# Exploring a minibinder's interface with a GatB/YqeY protein

Our starting design is an 85-residue helical minibinder, and its target is a GatB/YqeY domain-containing protein from an Omnitrophica bacterium.

Target sequence: MGKLMQSFNEEIKNAMRAKDEVKLGVLRMVKTAMNNAAIAKSKNELEDAEELDVVQKQAKQRRESIDSFEKGGRTELAAKEKAELAVLEAYLPKQMSDDEIKSACQTVIAKVGAKSAADMGAIMKELMPLVKGKADGGRVQTILKSLF

Starting binder: SRRRRVRRARRIIRRRLERLRGMSDPAAFDAIDRLFETLAPFADLARAVSEILYSLLPEVPLSPPIESYIRARIRQFLREYADLD

The structures and effects described here are a model's predictions, and none has been verified by experiment.

The binder docks through its second and fourth helices. On helix 2, Phe29 rests against the target's Gly72, while Asp30 and Asp33 form salt bridges with Arg74 in a target loop. On helix 4, Tyr69, Ala72, Arg73 and Gln76 gather around the target's Phe69. Further along, the binder's Arg79 reaches the target's Glu81 and Glu84, and the binder's Glu80 pairs with the target's Lys80.

Mutations always refer to the binder. A script chooses them and applies each set to the best design so far.

## 1. Asp33Tyr and Tyr69Trp

We examine target binding for Asp33Tyr with Tyr69Trp, and the prediction is a large loss relative to the starting design. The model cannot place this mutant reliably. Both original residues engage the target's Arg74, Asp33 by a salt bridge and Tyr69 by packing and a hydrogen bond. Losing the charge, adding bulk, or both could be responsible.

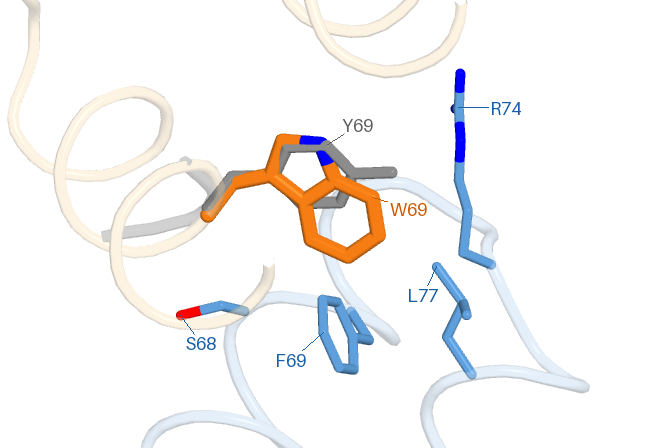
Tyr69Trp laid onto the earlier pose, with the old side chain gray, the new one orange, and the target's Ser68, Phe69, Arg74 and Leu77 blue. These views use one predicted model apiece and draw its polar contacts as dashes; the description keeps to bonds found in a majority of the models.

## 2. Ser68Gly and Tyr69Phe

As a variant of the starting design, Ser68Gly with Tyr69Phe is a stronger predicted binder. The binder's Ser68 only grazes the target's Ser68, whereas glycine makes a backbone hydrogen bond to it. The new phenylalanine gives up tyrosine's hydrogen bond to the target's Arg74, but still packs against that residue and the target's Phe69, and adds Gly72. Trimming these side chains may let the helix settle closer, though their contributions cannot be separated. Both mutations carry forward.

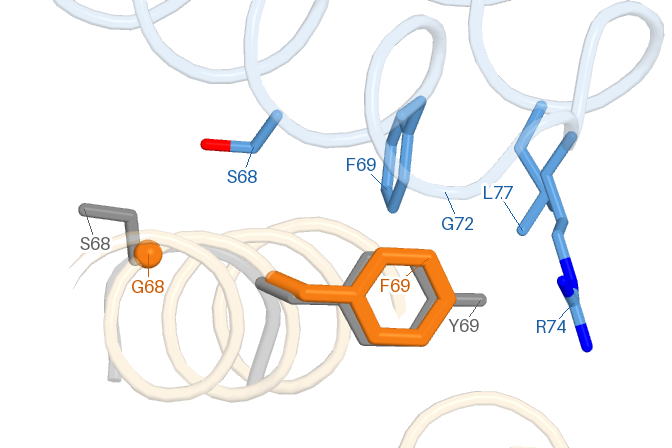
Tyr69Phe and Ser68Gly beside the target's Ser68, Phe69, Gly72 and Arg74.

## 3. Phe29Ile, Gly68Ser, Gln76Ser and Arg79Thr

Together, Phe29Ile, Gly68Ser, Gln76Ser and Arg79Thr likely make a far looser binder than the best design so far. No dependable pose emerges. Serine is probably too short for Gln76's hydrogen bonds to the target's Glu81 and Leu77 backbone, and threonine cannot replace Arg79's salt bridges. The other mutations disturb contacts with the target's Gly72 and Ser68, so the blame may be shared.

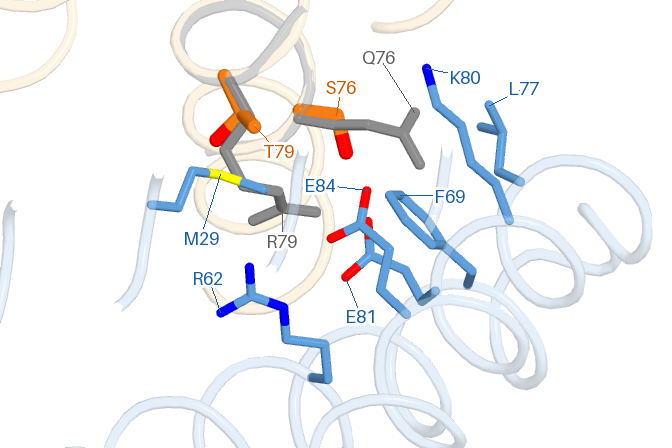
Arg79Thr and Gln76Ser laid onto the earlier pose, near the target's Leu77, Glu81 and Glu84.

## 4. Asp33Ser and Arg79Met

Judged against the best design so far, Asp33Ser with Arg79Met confers greatly diminished predicted binding. The docking becomes uncertain. Methionine might mimic Arg79's packing against the target's Met29 and Arg62, but it has no charge for Glu81 and Glu84. Serine likewise offers none to the target's Arg74, so charge pairing probably suffers at both ends of the interface.

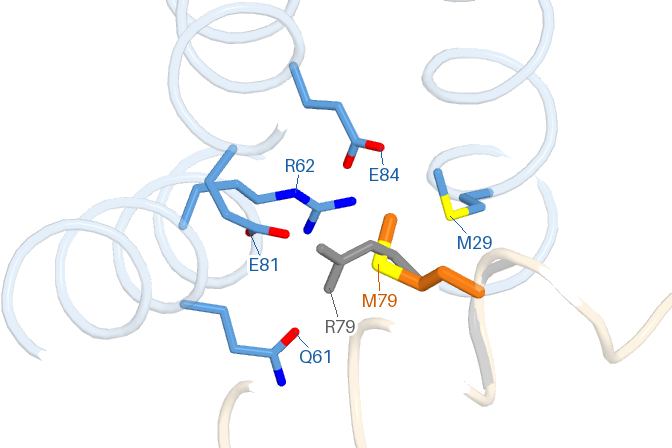
Arg79Met laid onto the earlier pose, near the target's Met29, Arg62, Glu81 and Glu84.

## 5. Phe29Tyr and Arg73Pro

For Phe29Tyr with Arg73Pro, computed binding falls far below that of the best design so far. The mutant finds no convincing position. Arg73 normally lies against the target's Phe69 and Leu77, and proline both removes that long side chain and tends to break helices. That is a plausible cause, although the added hydroxyl near the target's Gly72 may also matter.

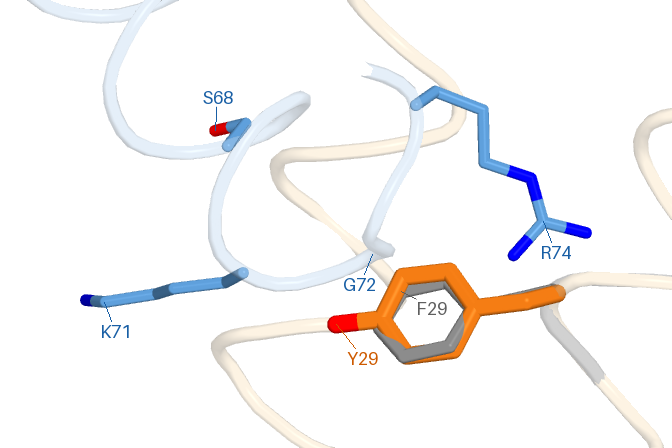
Phe29Tyr laid onto the earlier pose, near the target's Lys71, Gly72 and Arg74.

## 6. Thr38Glu, Glu67Arg, Arg75Asp and Gln76Arg

The mutant combining Thr38Glu, Glu67Arg, Arg75Asp and Gln76Arg is predicted to be a stronger binder than the best design so far. Arg76 trades glutamine's hydrogen bonds and its packing on the target's Phe69 for salt bridges with Glu81 and Glu84. Asp75 still touches the target's Gln61 but loses arginine's hydrogen bond to Ser65. The binder's Glu80 also loses its salt bridge to the target's Lys80.

Positions 38 and 67 make no lasting target contact before or after. More positive charge at the target's acidic patch is an appealing explanation, but no mutant isolates it. All four mutations carry forward.

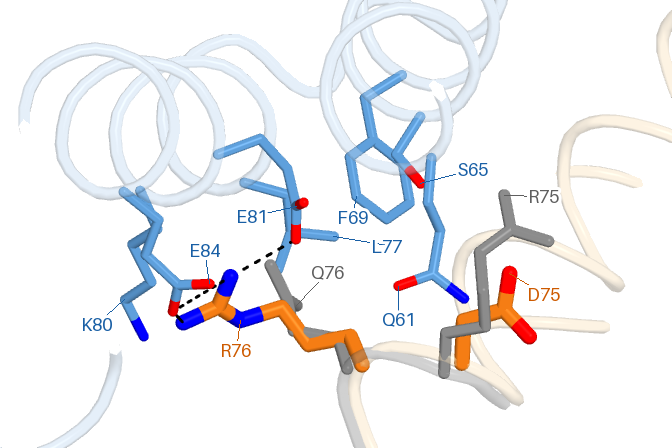
Gln76Arg and Arg75Asp beside the target's Gln61, Ser65, Glu81 and Glu84.

## 7. Phe29Val and Asp33Asn

Phe29Val with Asp33Asn likely loosens binding greatly relative to the best design so far. The model gives no trustworthy arrangement. Phe29 had been lying against the target's Lys71 and Gly72, with a backbone hydrogen bond to Arg74, and valine has less reach. Asparagine keeps aspartate's shape without its charge, so the hold on the target's loop may weaken from both positions.

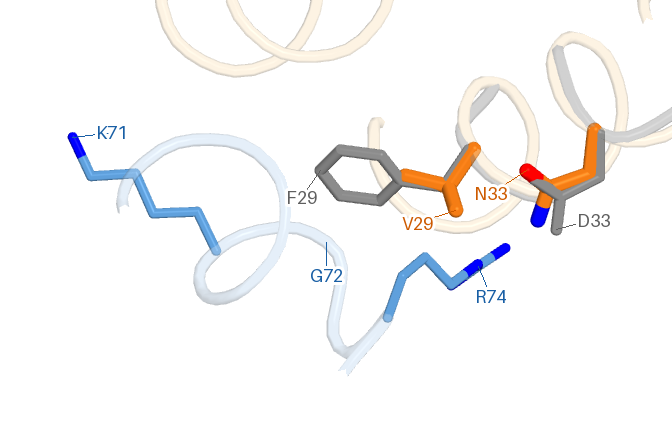
Phe29Val and Asp33Asn laid onto the earlier pose, near the target's Lys71, Gly72 and Arg74.

## 8. Pro65Glu and Ile70Val

Against the best design so far, Pro65Glu with Ile70Val confers much weaker modelled binding. Neither helix 4 position touches the target consistently, before or after. Yet the binder shifts, and the target's Arg74 loses its backbone hydrogen bond with the binder's Phe29 and its salt bridge with Asp30. These mutations may alter how the binder holds its own helices.

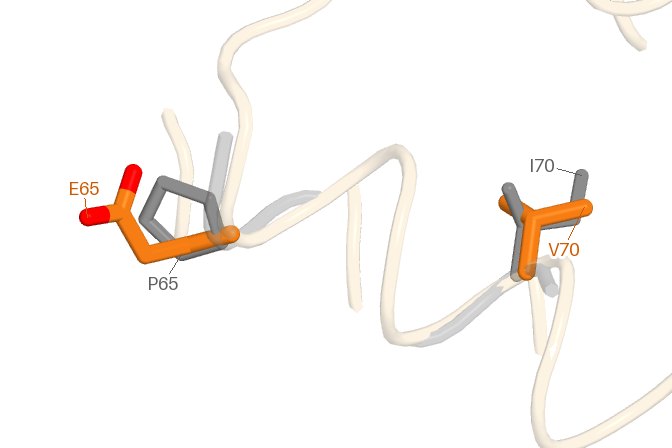
Pro65Glu and Ile70Val with the old binder laid onto the new pose, and no target residue close enough to draw.

## 9. Ile52Val and Arg71Lys

With Ile52Val and Arg71Lys, the predicted result for target binding is rough parity with the best design so far. Both swaps are conservative, one in helix 3 and one in helix 4, and neither the old nor the new residues stay in contact with the target. They are not carried forward.

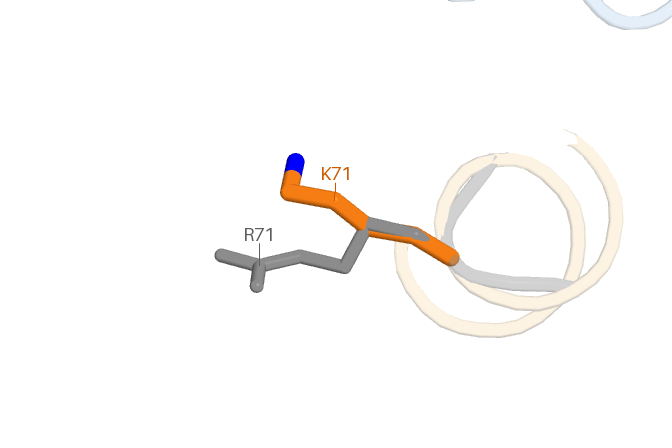
Arg71Lys, with no target residue close enough to draw.

## 10. Asp30Tyr, Phe69Tyr, Ala72Leu and Asp75Asn

The mutant carrying Asp30Tyr, Phe69Tyr, Ala72Leu and Asp75Asn is a far weaker predicted binder than the best design so far. It docks differently, and position 30 loses its salt bridge to the target's Arg74. Tyr69 now meets the target's Leu77, Leu72 moves to Lys80 and Glu81, and Asn75 hydrogen-bonds to Glu84.

Leucine may be too large for alanine's spot against the target's Ser65 and Phe69. Tyrosine alone seems a less likely cause of the move, since the starting design accommodates it at position 69.

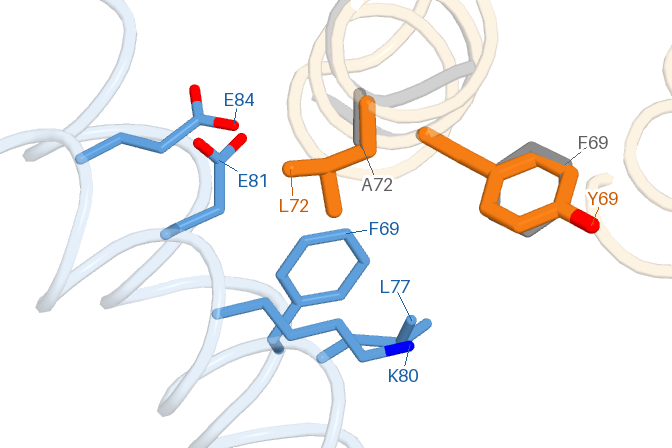
Ala72Leu and Phe69Tyr with the old binder laid onto the new pose, near the target's Leu77, Lys80 and Glu81.

## 11. Pro58Ala and Pro65Glu

Pro58Ala with Pro65Glu likely makes the binder much looser than the best design so far. Its placement is unresolved, and since neither proline has a steady target contact, direct interactions do not explain the loss. Pro65Glu also appears in mutant 8, suggesting that this rigid residue helps shape the binder, though it is never changed alone.

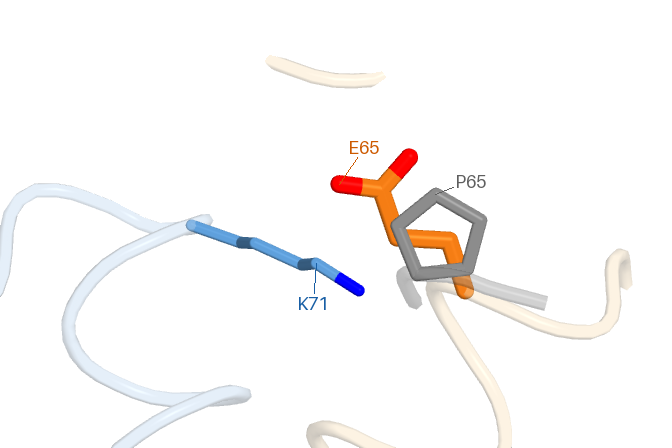
Pro65Glu laid onto the earlier pose, near the target's Lys71.

## 12. Gly68Asn, Ala72Phe, Arg76Glu and Arg79His

Compared with the best design so far, Gly68Asn, Ala72Phe, Arg76Glu and Arg79His together confer sharply diminished computed binding. No clear binding mode remains. Glutamate at 76 would repel the target's Glu81 and Glu84, while the shorter, mostly neutral histidine is a poor substitute for Arg79. The other mutations add bulk where small residues approach the target's Ser65, Ser68 and Phe69.

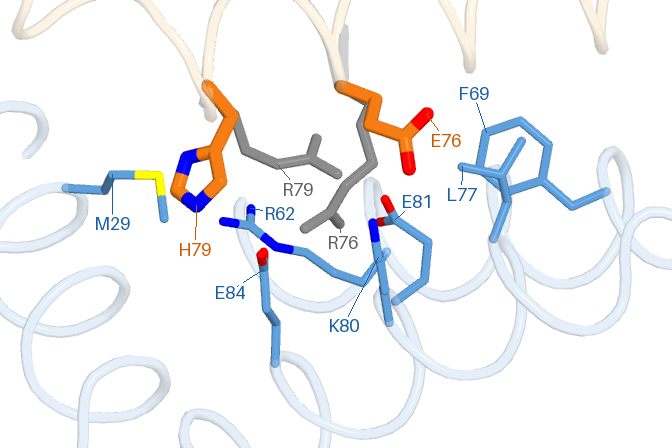
Arg79His and Arg76Glu laid onto the earlier pose, near the target's Arg62, Glu81 and Glu84.

## 13. Phe29Leu and Ser50Ala

For Phe29Leu with Ser50Ala, predicted binding comes out about level with the best design so far. Leucine loses phenylalanine's contact with the target's Lys71, but keeps the packing on Gly72 and the backbone hydrogen bond to Arg74. Position 50 remains off the interface, and the binder's Asp75 gains a hydrogen bond to the target's Gln61. An aromatic ring at 29 therefore seems dispensable here. Neither mutation is kept.

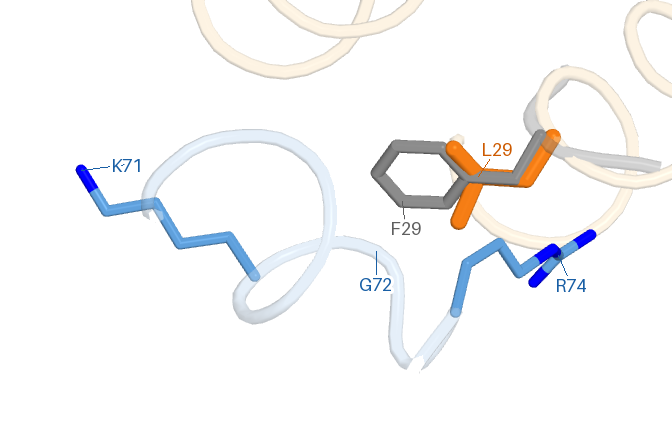
Phe29Leu beside the target's Lys71, Gly72 and Arg74.

## 14. Phe29Leu and Arg47Asn

As a variant of the best design so far, Phe29Leu with Arg47Asn is expected to be a much weaker binder. The model cannot settle on a pose. Because leucine is tolerated in mutant 13, suspicion falls on Arg47Asn or the combination. Arg47 has no regular target contact, but asparagine favors helices less than arginine does and might unsettle helix 3.

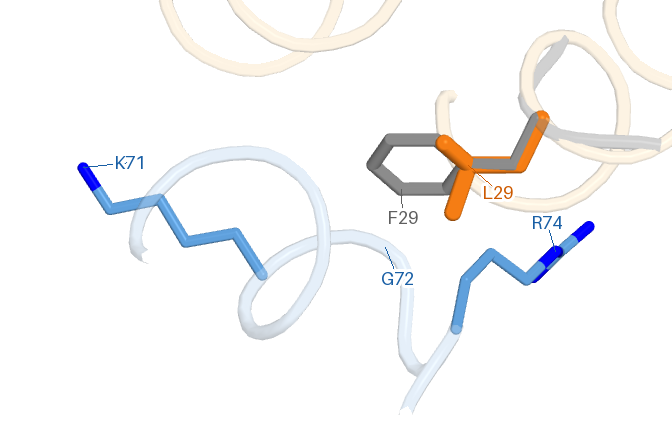
Phe29Leu laid onto the earlier pose, near the target's Lys71, Gly72 and Arg74.

## 15. Asp33Ala, Arg73Ile, Arg76Asn and Arg79Tyr

Asp33Ala, Arg73Ile, Arg76Asn and Arg79Tyr likely yield a far looser binder than the best design so far. The predicted complex is unreliable. Every replaced residue loses its charge, including Asp33 opposite the target's Arg74 and both arginines opposite Glu81 and Glu84. Isoleucine may also fit the target's Phe69 and Leu77 differently from the flexible Arg73.

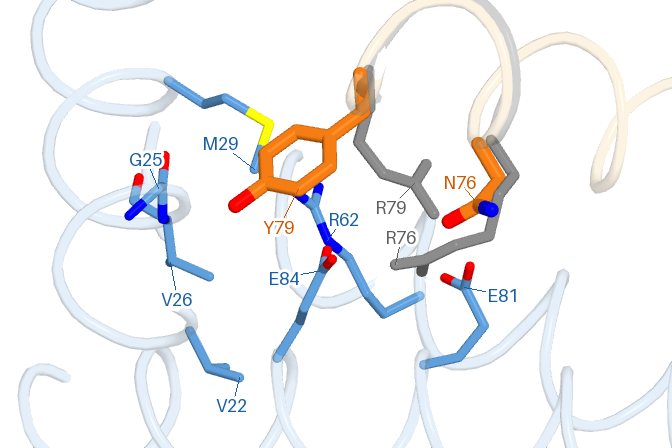
Arg79Tyr and Arg76Asn laid onto the earlier pose, near the target's Met29, Arg62, Glu81 and Glu84.

## 16. Asp30Lys and Arg73Lys

Judged against the best design so far, Asp30Lys with Arg73Lys greatly diminishes predicted binding. The binder's position is left in doubt. Lysine at 30 would turn attraction to the target's Arg74 into repulsion, which seems the likelier problem. Lysine at 73 preserves charge, but lacks arginine's flat tip for packing against the target's Phe69 and Leu77.

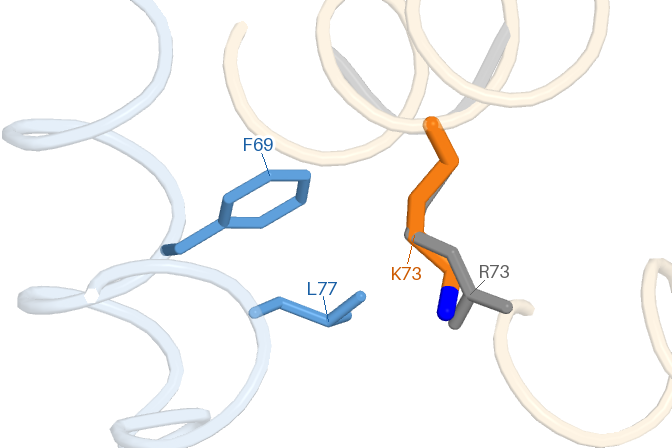
Arg73Lys laid onto the earlier pose, near the target's Phe69 and Leu77.

## 17. Phe29Met, Asp30Pro, Arg73Lys and Arg76Val

When Phe29Met, Asp30Pro, Arg73Lys and Arg76Val are combined, the computed result is a large loss of binding relative to the best design so far. There is no credible pose to inspect. Proline removes an acidic partner for the target's Arg74 and may distort helix 2, while valine cannot form salt bridges with the target's Glu81 and Glu84. Any effect of the two milder swaps is hidden.

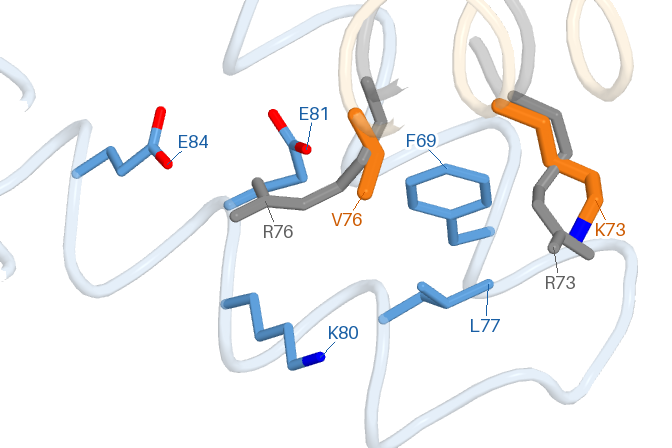
Arg76Val and Arg73Lys laid onto the earlier pose, near the target's Phe69, Leu77, Glu81 and Glu84.

## 18. Phe69Leu and Arg76Ala

Phe69Leu with Arg76Ala is modelled as a far weaker binder than the best design so far. It lacks a well-defined docking position. Leucine stays hydrophobic but may not match the ring's coverage of the target's Phe69, Gly72 and Arg74. Alanine, meanwhile, has neither the reach nor the charge for the target's Glu81 and Glu84.

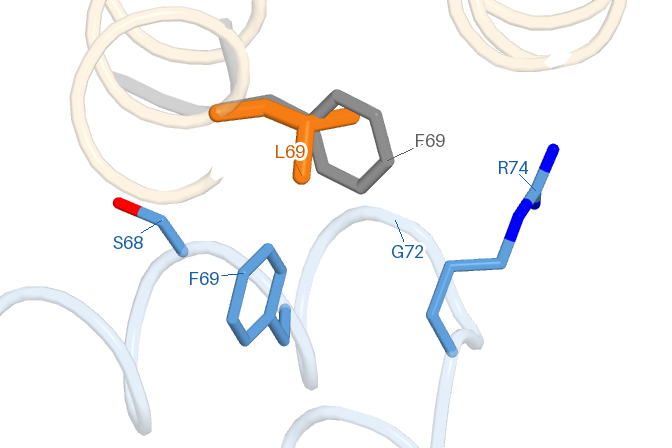
Phe69Leu laid onto the earlier pose, near the target's Phe69, Gly72 and Arg74.

## 19. Phe29Met, Phe69Leu, Ala72Val and Asp75Pro

Phe29Met, Phe69Leu, Ala72Val and Asp75Pro likely leave the binder much looser than the best design so far. Again the model offers no firm placement. Both rings beside the target's Gly72 disappear, and valine may crowd its Ser65 and Phe69. Proline could also kink helix 4 where Asp75 meets the target's Gln61.

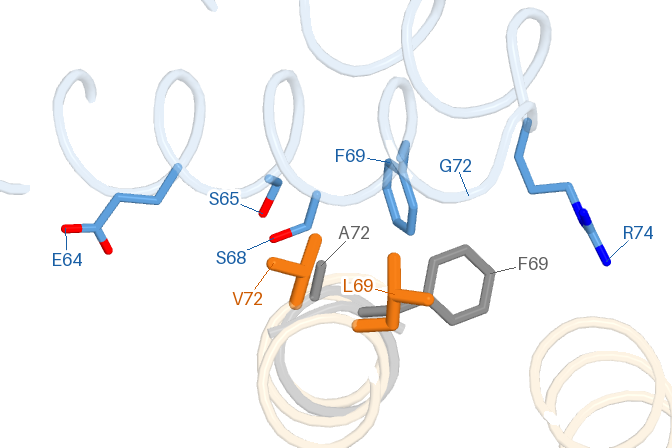
Ala72Val and Phe69Leu laid onto the earlier pose, near the target's Ser65, Phe69 and Gly72.

## The resulting design and what the target wants

The best design overall is mutant 6, which carries Thr38Glu, Glu67Arg, Ser68Gly, Tyr69Phe, Arg75Asp and Gln76Arg. Its interface is confidently modelled, and its predicted binding is far better than the starting design's.

Final binder: SRRRRVRRARRIIRRRLERLRGMSDPAAFDAIDRLFEELAPFADLARAVSEILYSLLPEVPLSPPIRGFIRARIDRFLREYADLD

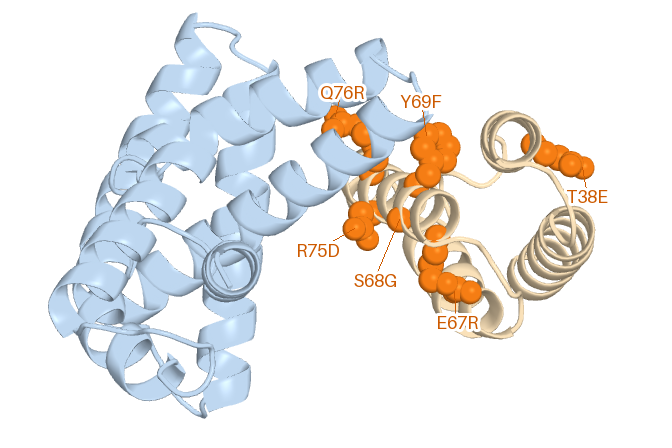
The whole final complex, with the target pale blue, the binder pale orange, and side chains that differ from the start as orange spheres.

Every mutant changes several residues, so preferences at single positions remain inferences. The predictions favor opposite charges at the two ends of the interface. Aspartates at binder positions 30 and 33 suit the target's Arg74, while arginines at 76 and 79 suit its Glu81 and Glu84, even though Arg79 also lies near the target's positive Arg62.

Between those ends, they favor a close fit around the target's Ser68, Phe69 and Gly72. On the binder, that means glycine at 68, phenylalanine at 69, alanine at 72 and arginine's long side chain at 73. Position 29 takes phenylalanine or, in one setting, leucine, and aspartate at 75 fits beside the target's Gln61.

The predictions argue against neutralizing or reversing the paired charges, enlarging positions 68 and 72, or introducing proline into the contacting helices. They also favor keeping the binder's Pro65 and perhaps Arg47, which may support the interface without steadily touching the target.